The target is uS15, a bacterial protein of the small ribosomal subunit. Its site is a mostly helical surface where lysines and arginines surround exposed leucine, isoleucine and tyrosine side chains.

Target sequence: MLKKEEKEQIIKLAQMHEKDTGSSGVQFLLLTAKINSLEDHVKKHKKDKQTQRTLLKLYAKRRKLRKYLIENYPEIYTKIRELL

The starting minibinder, which meets the site with two helices: SSENEELIREEIRELRALLRKVERKERVLKRMLRALMASEEEDDDDDDDDDEPPSFAQMQARKLIIKLMILDIIKKELEAELEMAEEILEIFRQ

In silico complex, binder last:
């Protein structure tokens, strides 16, 4: 029968096996923060076409990353979104 | 710009496609849960199971409920992002 400390250690190791998905989650969070900032800017500066183009590039990048997370790791995706 | 407008319209189309995929998976899981719950109701022995461990069917139902909660969160987030994208489209059109 596993002790509590051994059980927690196994859980921690399982989390480390998902290190690649954790990195993708951090990237998603950073990208979302940048997008939110640019959305606020575009609402204030509606004629700033360069910022509009930058926002669109970030939308496409986030869409690809979101699709990867939802299709492969939906539970991690929802936990990451709680941090927003 | 008509180029920026077309690009945001493409984003909206992709968000809608992803939302449809999530909704389809949600409908499948709801049907599975209904079927599982219907078979559980046919078992009417309930007089001695306060301390009994959950059955295989109960464990499967709990897993489906958790998956449905996750899908609902994803669905609501995609709906909110779609609303924002439509708002941005209107800004680009001006």

All structures and outcomes here are computed, and none has been confirmed by experiment. Every change is to the binder, and each candidate is built from and compared with the running best.

Do Leu78Phe and Met84Leu improve the fit to the target? No, predicted binding worsens sharply. In the binder's second helix, Leu78 only grazes target Arg66, while Met84 rests against target Glu39 and Lys43. The model cannot place the variant reliably, so neither change can be singled out.

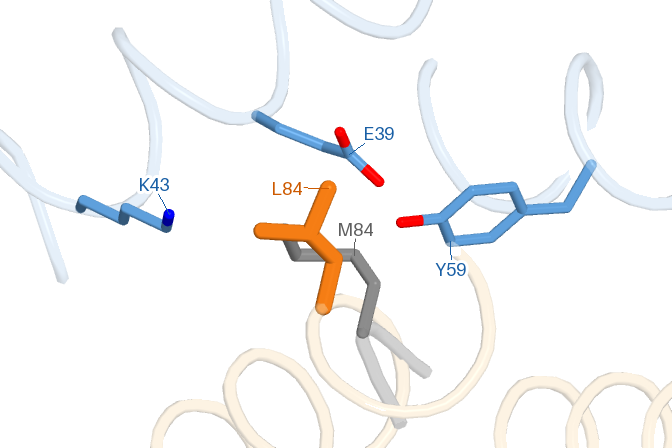
Met84Leu beside target Glu39, Lys43 and Tyr59, with the old side chain gray, the new one orange and target residues blue. Each close-up shows one of several predicted models, with close polar atoms joined by dashes; the text goes by what most predictions agree on, which may be fewer bonds.

Would I regret ordering Leu78Ala with Glu87Asp? Probably; computed binding gets much worse. Alanine trims the marginal contact at 78, and aspartate may be too short to keep Glu87's salt bridge with target Lys43. With no dependable pose, that remains a guess.

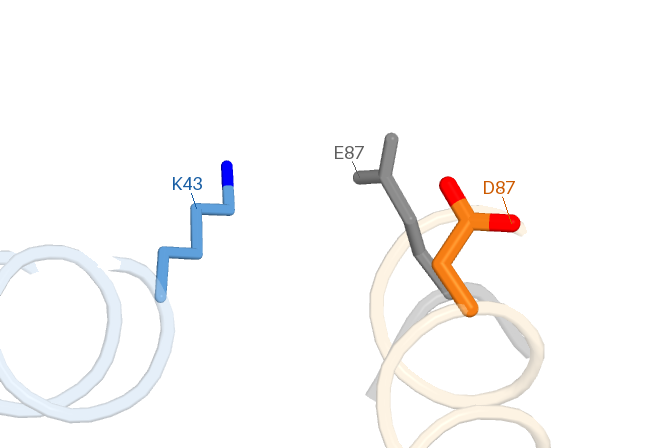
Glu87Asp near target Lys43, overlaid on the earlier pose.

Does Glu11Ser with Met84Gln represent an improvement? No, it is a large predicted regression. Glu11, in the first helix, lies against target Tyr59 and forms a salt bridge with target Arg63. Serine lacks that reach and charge, while glutamine makes position 84 more polar. No trustworthy pose emerges.

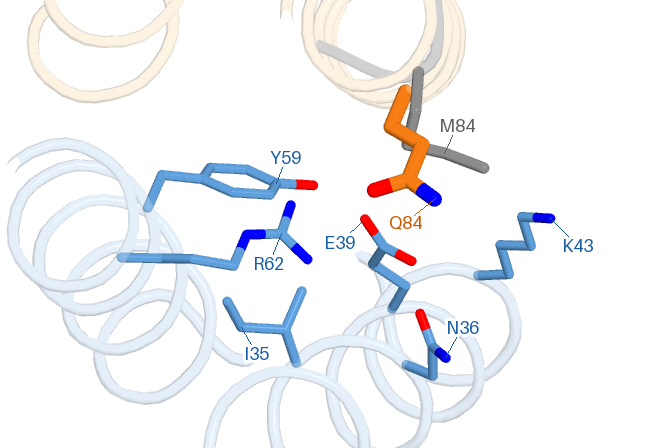
Met84Gln among target residues including Glu39, Lys43 and Tyr59.

Is the variant with Glu11Arg and Met84Arg predicted to be the better binder? No, it is predicted far worse. The new arginines would put positive charge beside target Arg63 and Lys43. Repulsion is a plausible cause, though the placement is too uncertain to show it.

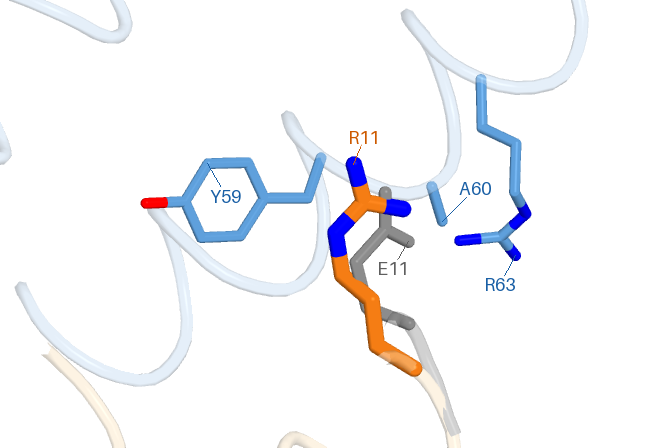
Glu11Arg with target Tyr59, Ala60 and Arg63.

What verdict do Ile74Asp and Glu81Val earn? Strongly unfavourable; modelled binding plunges. Binder Ile74 sits against target Ile70 and Tyr77, a greasy setting ill suited to aspartate. Valine cannot replace binder Glu81's salt bridges to target Arg62 and Arg66. Either loss might explain why no convincing complex forms.

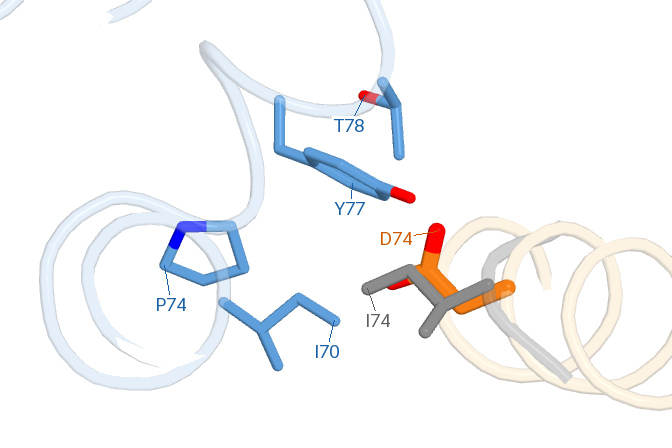
Ile74Asp overlaid on the earlier pose, near target Ile70, Pro74, Tyr77 and Thr78.

Do Asn4Gln and Leu78Arg make the surfaces more complementary? No, expected binding falls steeply. Binder Asn4 hydrogen-bonds to target Gln52 and touches target Leu56. A longer amide may spoil that geometry, and arginine at 78 would approach target Arg66, but the model settles on no clear arrangement.

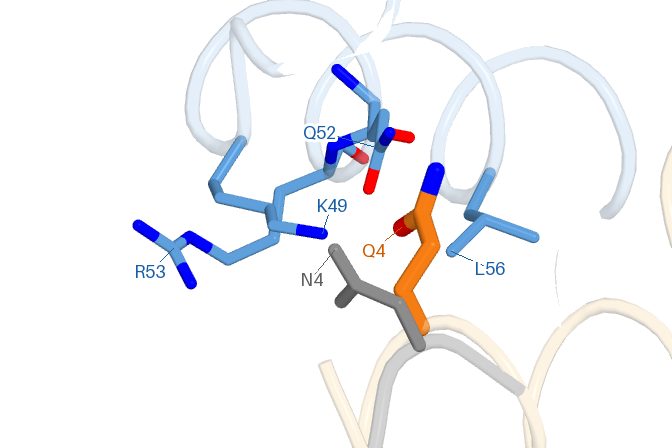
Asn4Gln overlaid on the earlier pose, with target Lys49, Gln52, Arg53 and Leu56.

Is Ile8Asn with Glu11Gln an order I'd regret? Probably; predicted binding gets worse. Position 8 keeps target Leu56 but loses target Tyr59. Gln11 trades the salt bridge for hydrogen bonds to target Arg63 and the backbone of target Leu56. The binder shifts, and its Asn4 and Leu7 leave that leucine, which new contacts elsewhere apparently cannot offset.

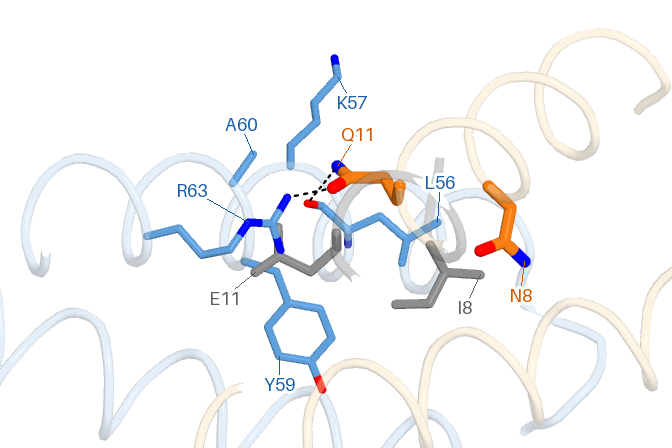
Ile8Asn and Glu11Gln near target Leu56, Tyr59 and Arg63.

Are Lys63Arg and Phe92Ile a step forward? Yes, they bring a predicted improvement and make this the running best. Binder position 63 has no lasting target contact either way. Near the second helix's end, Ile92 meets target Gln52 and Leu56 just as phenylalanine did. The smaller side chain may fit more comfortably, but the contacts do not explain the gain.

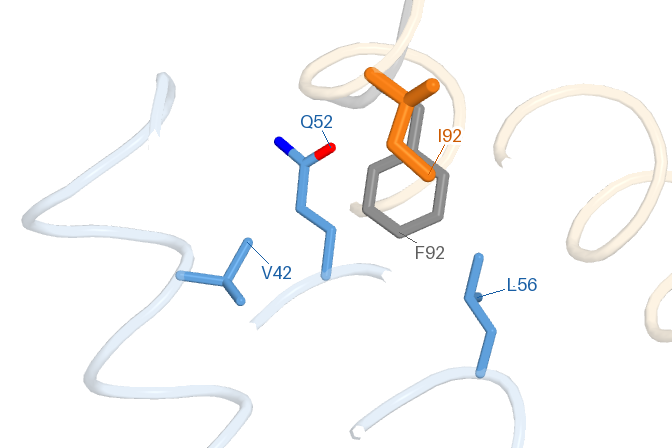
Phe92Ile with target Val42, Gln52 and Leu56.

Should Glu3Asp with Leu7Ala bind better? No, it is predicted to bind far worse. In the running best, binder Glu3 pairs with target Arg53 and binder Leu7 covers target Leu56. Both shorter replacements only brush those partners. The pose shifts and binder Ile8 and Glu11 lose target Tyr59, suggesting that this end of the helix needs its reach.

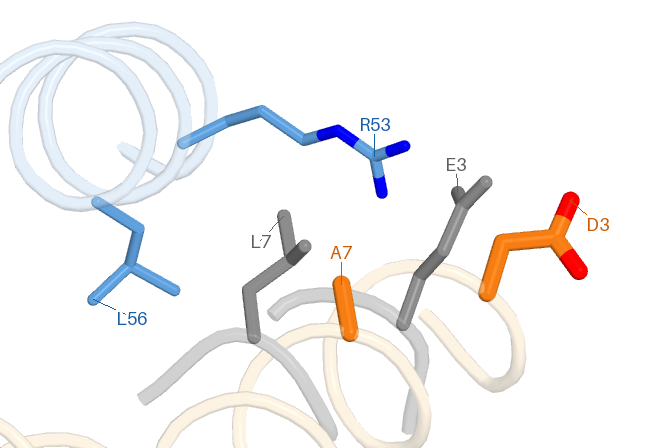
Glu3Asp and Leu7Ala beside target Arg53 and Leu56.

What is the verdict on Glu11Tyr with Ile92Leu? Very unfavourable; computed binding drops heavily. Tyrosine gives up the salt bridge to target Arg63, and leucine reshapes the side chain facing target Gln52 and Leu56. No reliable pose results. Repeated losses implicate binder Glu11, although it has never changed alone.

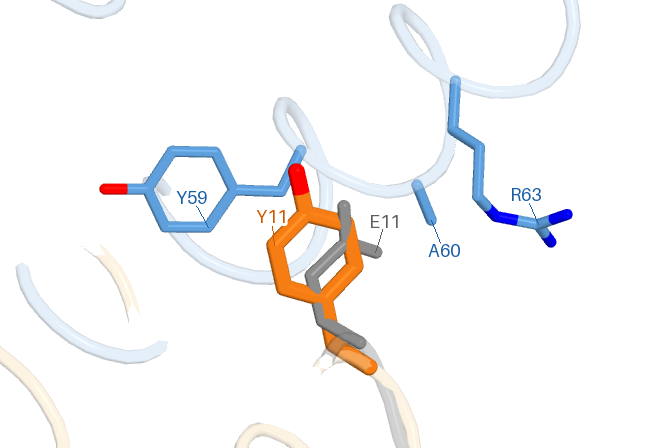
Glu11Tyr against target Tyr59, Ala60 and Arg63.

Do Asn4Glu and Leu7Phe improve the interface? No, predicted binding is much worse. Binder Asn4 hydrogen-bonds to target Gln52 and the backbone of target Lys49, whereas glutamate merely leans on that lysine. Phe7 reaches target Arg53 as well as Leu56, but the binder moves and its Glu3 loses the salt bridge. Extra bulk and charge seem a poor trade for those bonds.

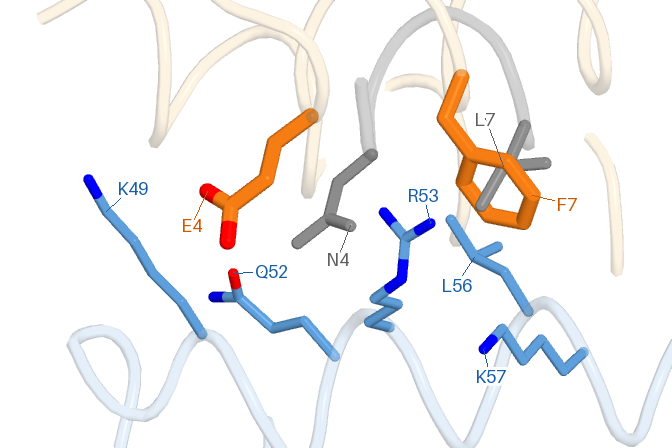
Asn4Glu and Leu7Phe near target Lys49, Gln52, Arg53 and Leu56.

Would I regret choosing Ile74Asn with Glu87His? Probably; modelled binding declines. Binder Asn74 keeps target Ile70 but loses target Tyr77, and binder His87 hardly reaches target Lys43, giving up the salt bridge. Like aspartate earlier, asparagine may be too polar for the hydrophobic patch around position 74.

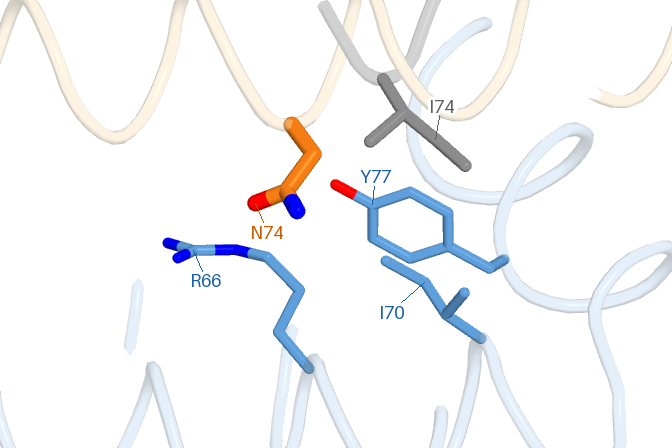
Ile74Asn with target Arg66, Ile70 and Tyr77.

Does Met84Lys with Ala85Leu improve on the running best? Yes, predicted binding rises, and both changes are kept. Lys84 only skims target Asn36 and Glu39, so methionine's close contact is evidently dispensable here. Leu85 reaches the ring of target Tyr59, which alanine did not. That hydrophobic contact may outweigh binder Glu81 losing its bridge to target Arg66, though neither change is tested alone.

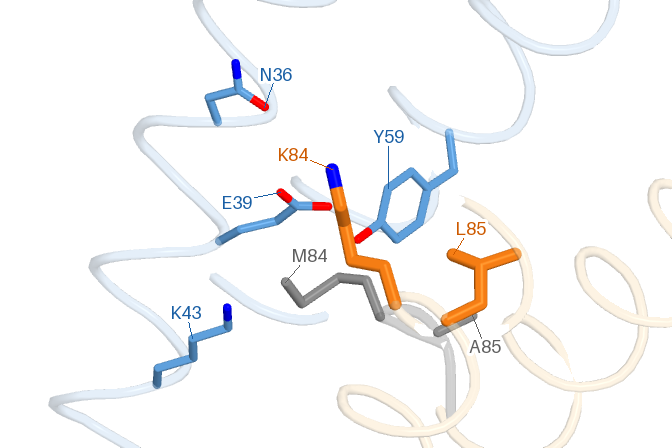
Met84Lys and Ala85Leu near target Asn36, Glu39, Lys43 and Tyr59.

Is Leu15Ala with Leu18Ile expected to be the stronger binder? No, it is predicted weaker. In the first helix, Leu15 lightly touches target Arg66 and Leu18 lies along target Arg66 and Lys67. Ala15 makes no lasting contact, and Ile18 just grazes target Ile70. Binder Glu81 regains its bridge, but covering the hydrocarbon stems of those basic residues seems to matter more.

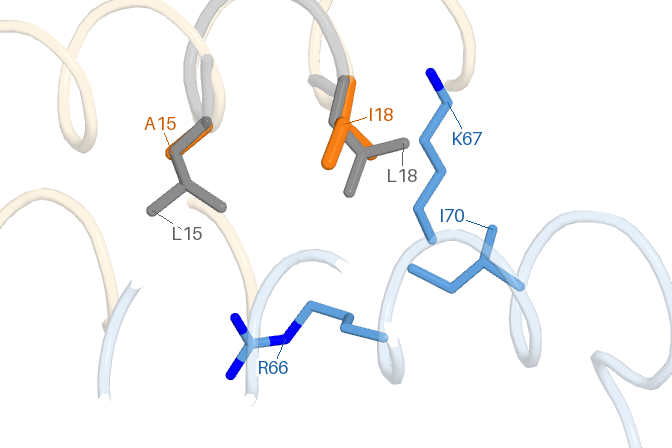
Leu15Ala and Leu18Ile with target Arg66, Lys67 and Ile70.

How would I judge Gln60Leu with Glu77Asp? Favourable; computed binding goes up, giving a new running best. Binder position 60 stays clear of the target. Binder Asp77 keeps glutamate's hydrogen bond to target Tyr77 and salt bridge to target Arg81. The shorter acid may draw the helix closer, since binder Ile70 and Ile73 gain contacts with target Thr78 and Arg81 respectively, but the credit belongs to the pair.

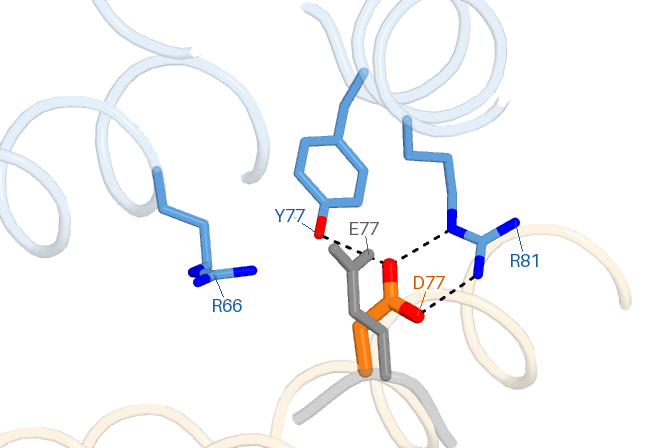
Glu77Asp beside target Arg66, Tyr77 and Arg81.

Do Glu3Pro and Lys21Ser improve complementarity? No, predicted binding is about the same, so the running best stands. Proline gives up the salt bridge to target Arg53, while serine removes a positive charge near target Lys67. Neither new residue holds onto the target, and the effects may cancel or both be small.

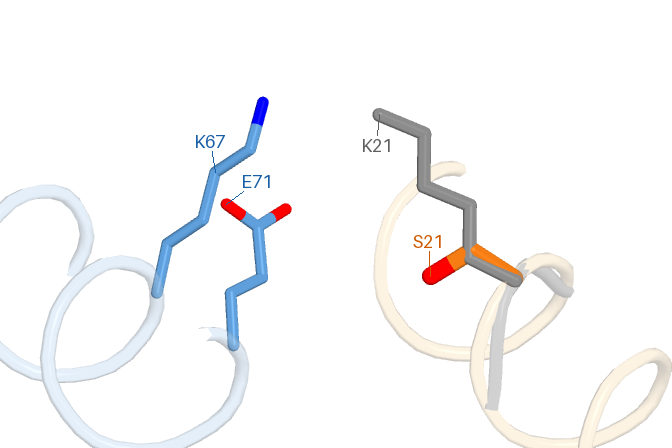
Lys21Ser near target Lys67 and Glu71.

The best design overall carries Gln60Leu, Lys63Arg, Glu77Asp, Met84Lys, Ala85Leu and Phe92Ile. It has a confidently modelled interface and is predicted to bind far better than the start.

Final sequence: SSENEELIREEIRELRALLRKVERKERVLKRMLRALMASEEEDDDDDDDDDEPPSFAQMLARRLIIKLMILDIIKKDLEAELEKLEEILEIIRQ

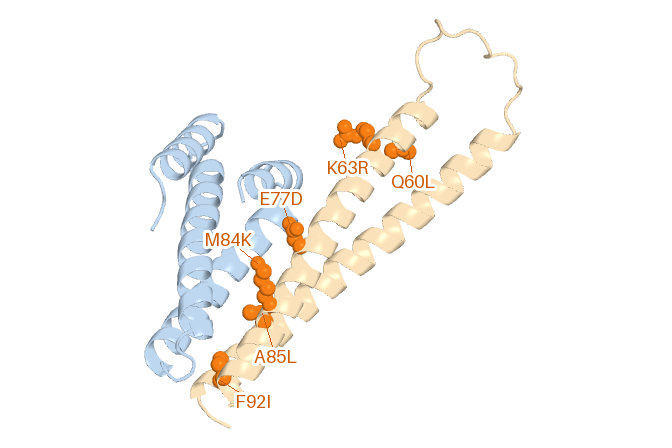
The final complex, with the target pale blue, the binder pale orange and side chains that differ from the start as orange spheres.

Because the changes came in pairs, the lessons for single positions are inferences. The predictions favor hydrophobic cover for the target's exposed nonpolar residues: binder Leu7, Ile8 and Ile92 around target Leu56, binder Leu85 on target Tyr59, and binder Ile74 against target Ile70 and Tyr77. Binder Leu15, Leu18 and Ile91 add contact with the target's basic side chains.

They also favor acids facing the target's arginines, with binder Glu11 at Arg63, Asp77 at Arg81, and Glu81 at Arg62 and Arg66, plus a compact asparagine at binder position 4 to hydrogen-bond with target Gln52 and the Lys49 backbone. They argue against replacing Glu11 or Asn4, making positions 8 or 74 polar, shrinking or enlarging Leu7, and placing arginine directly opposite the target's own arginines.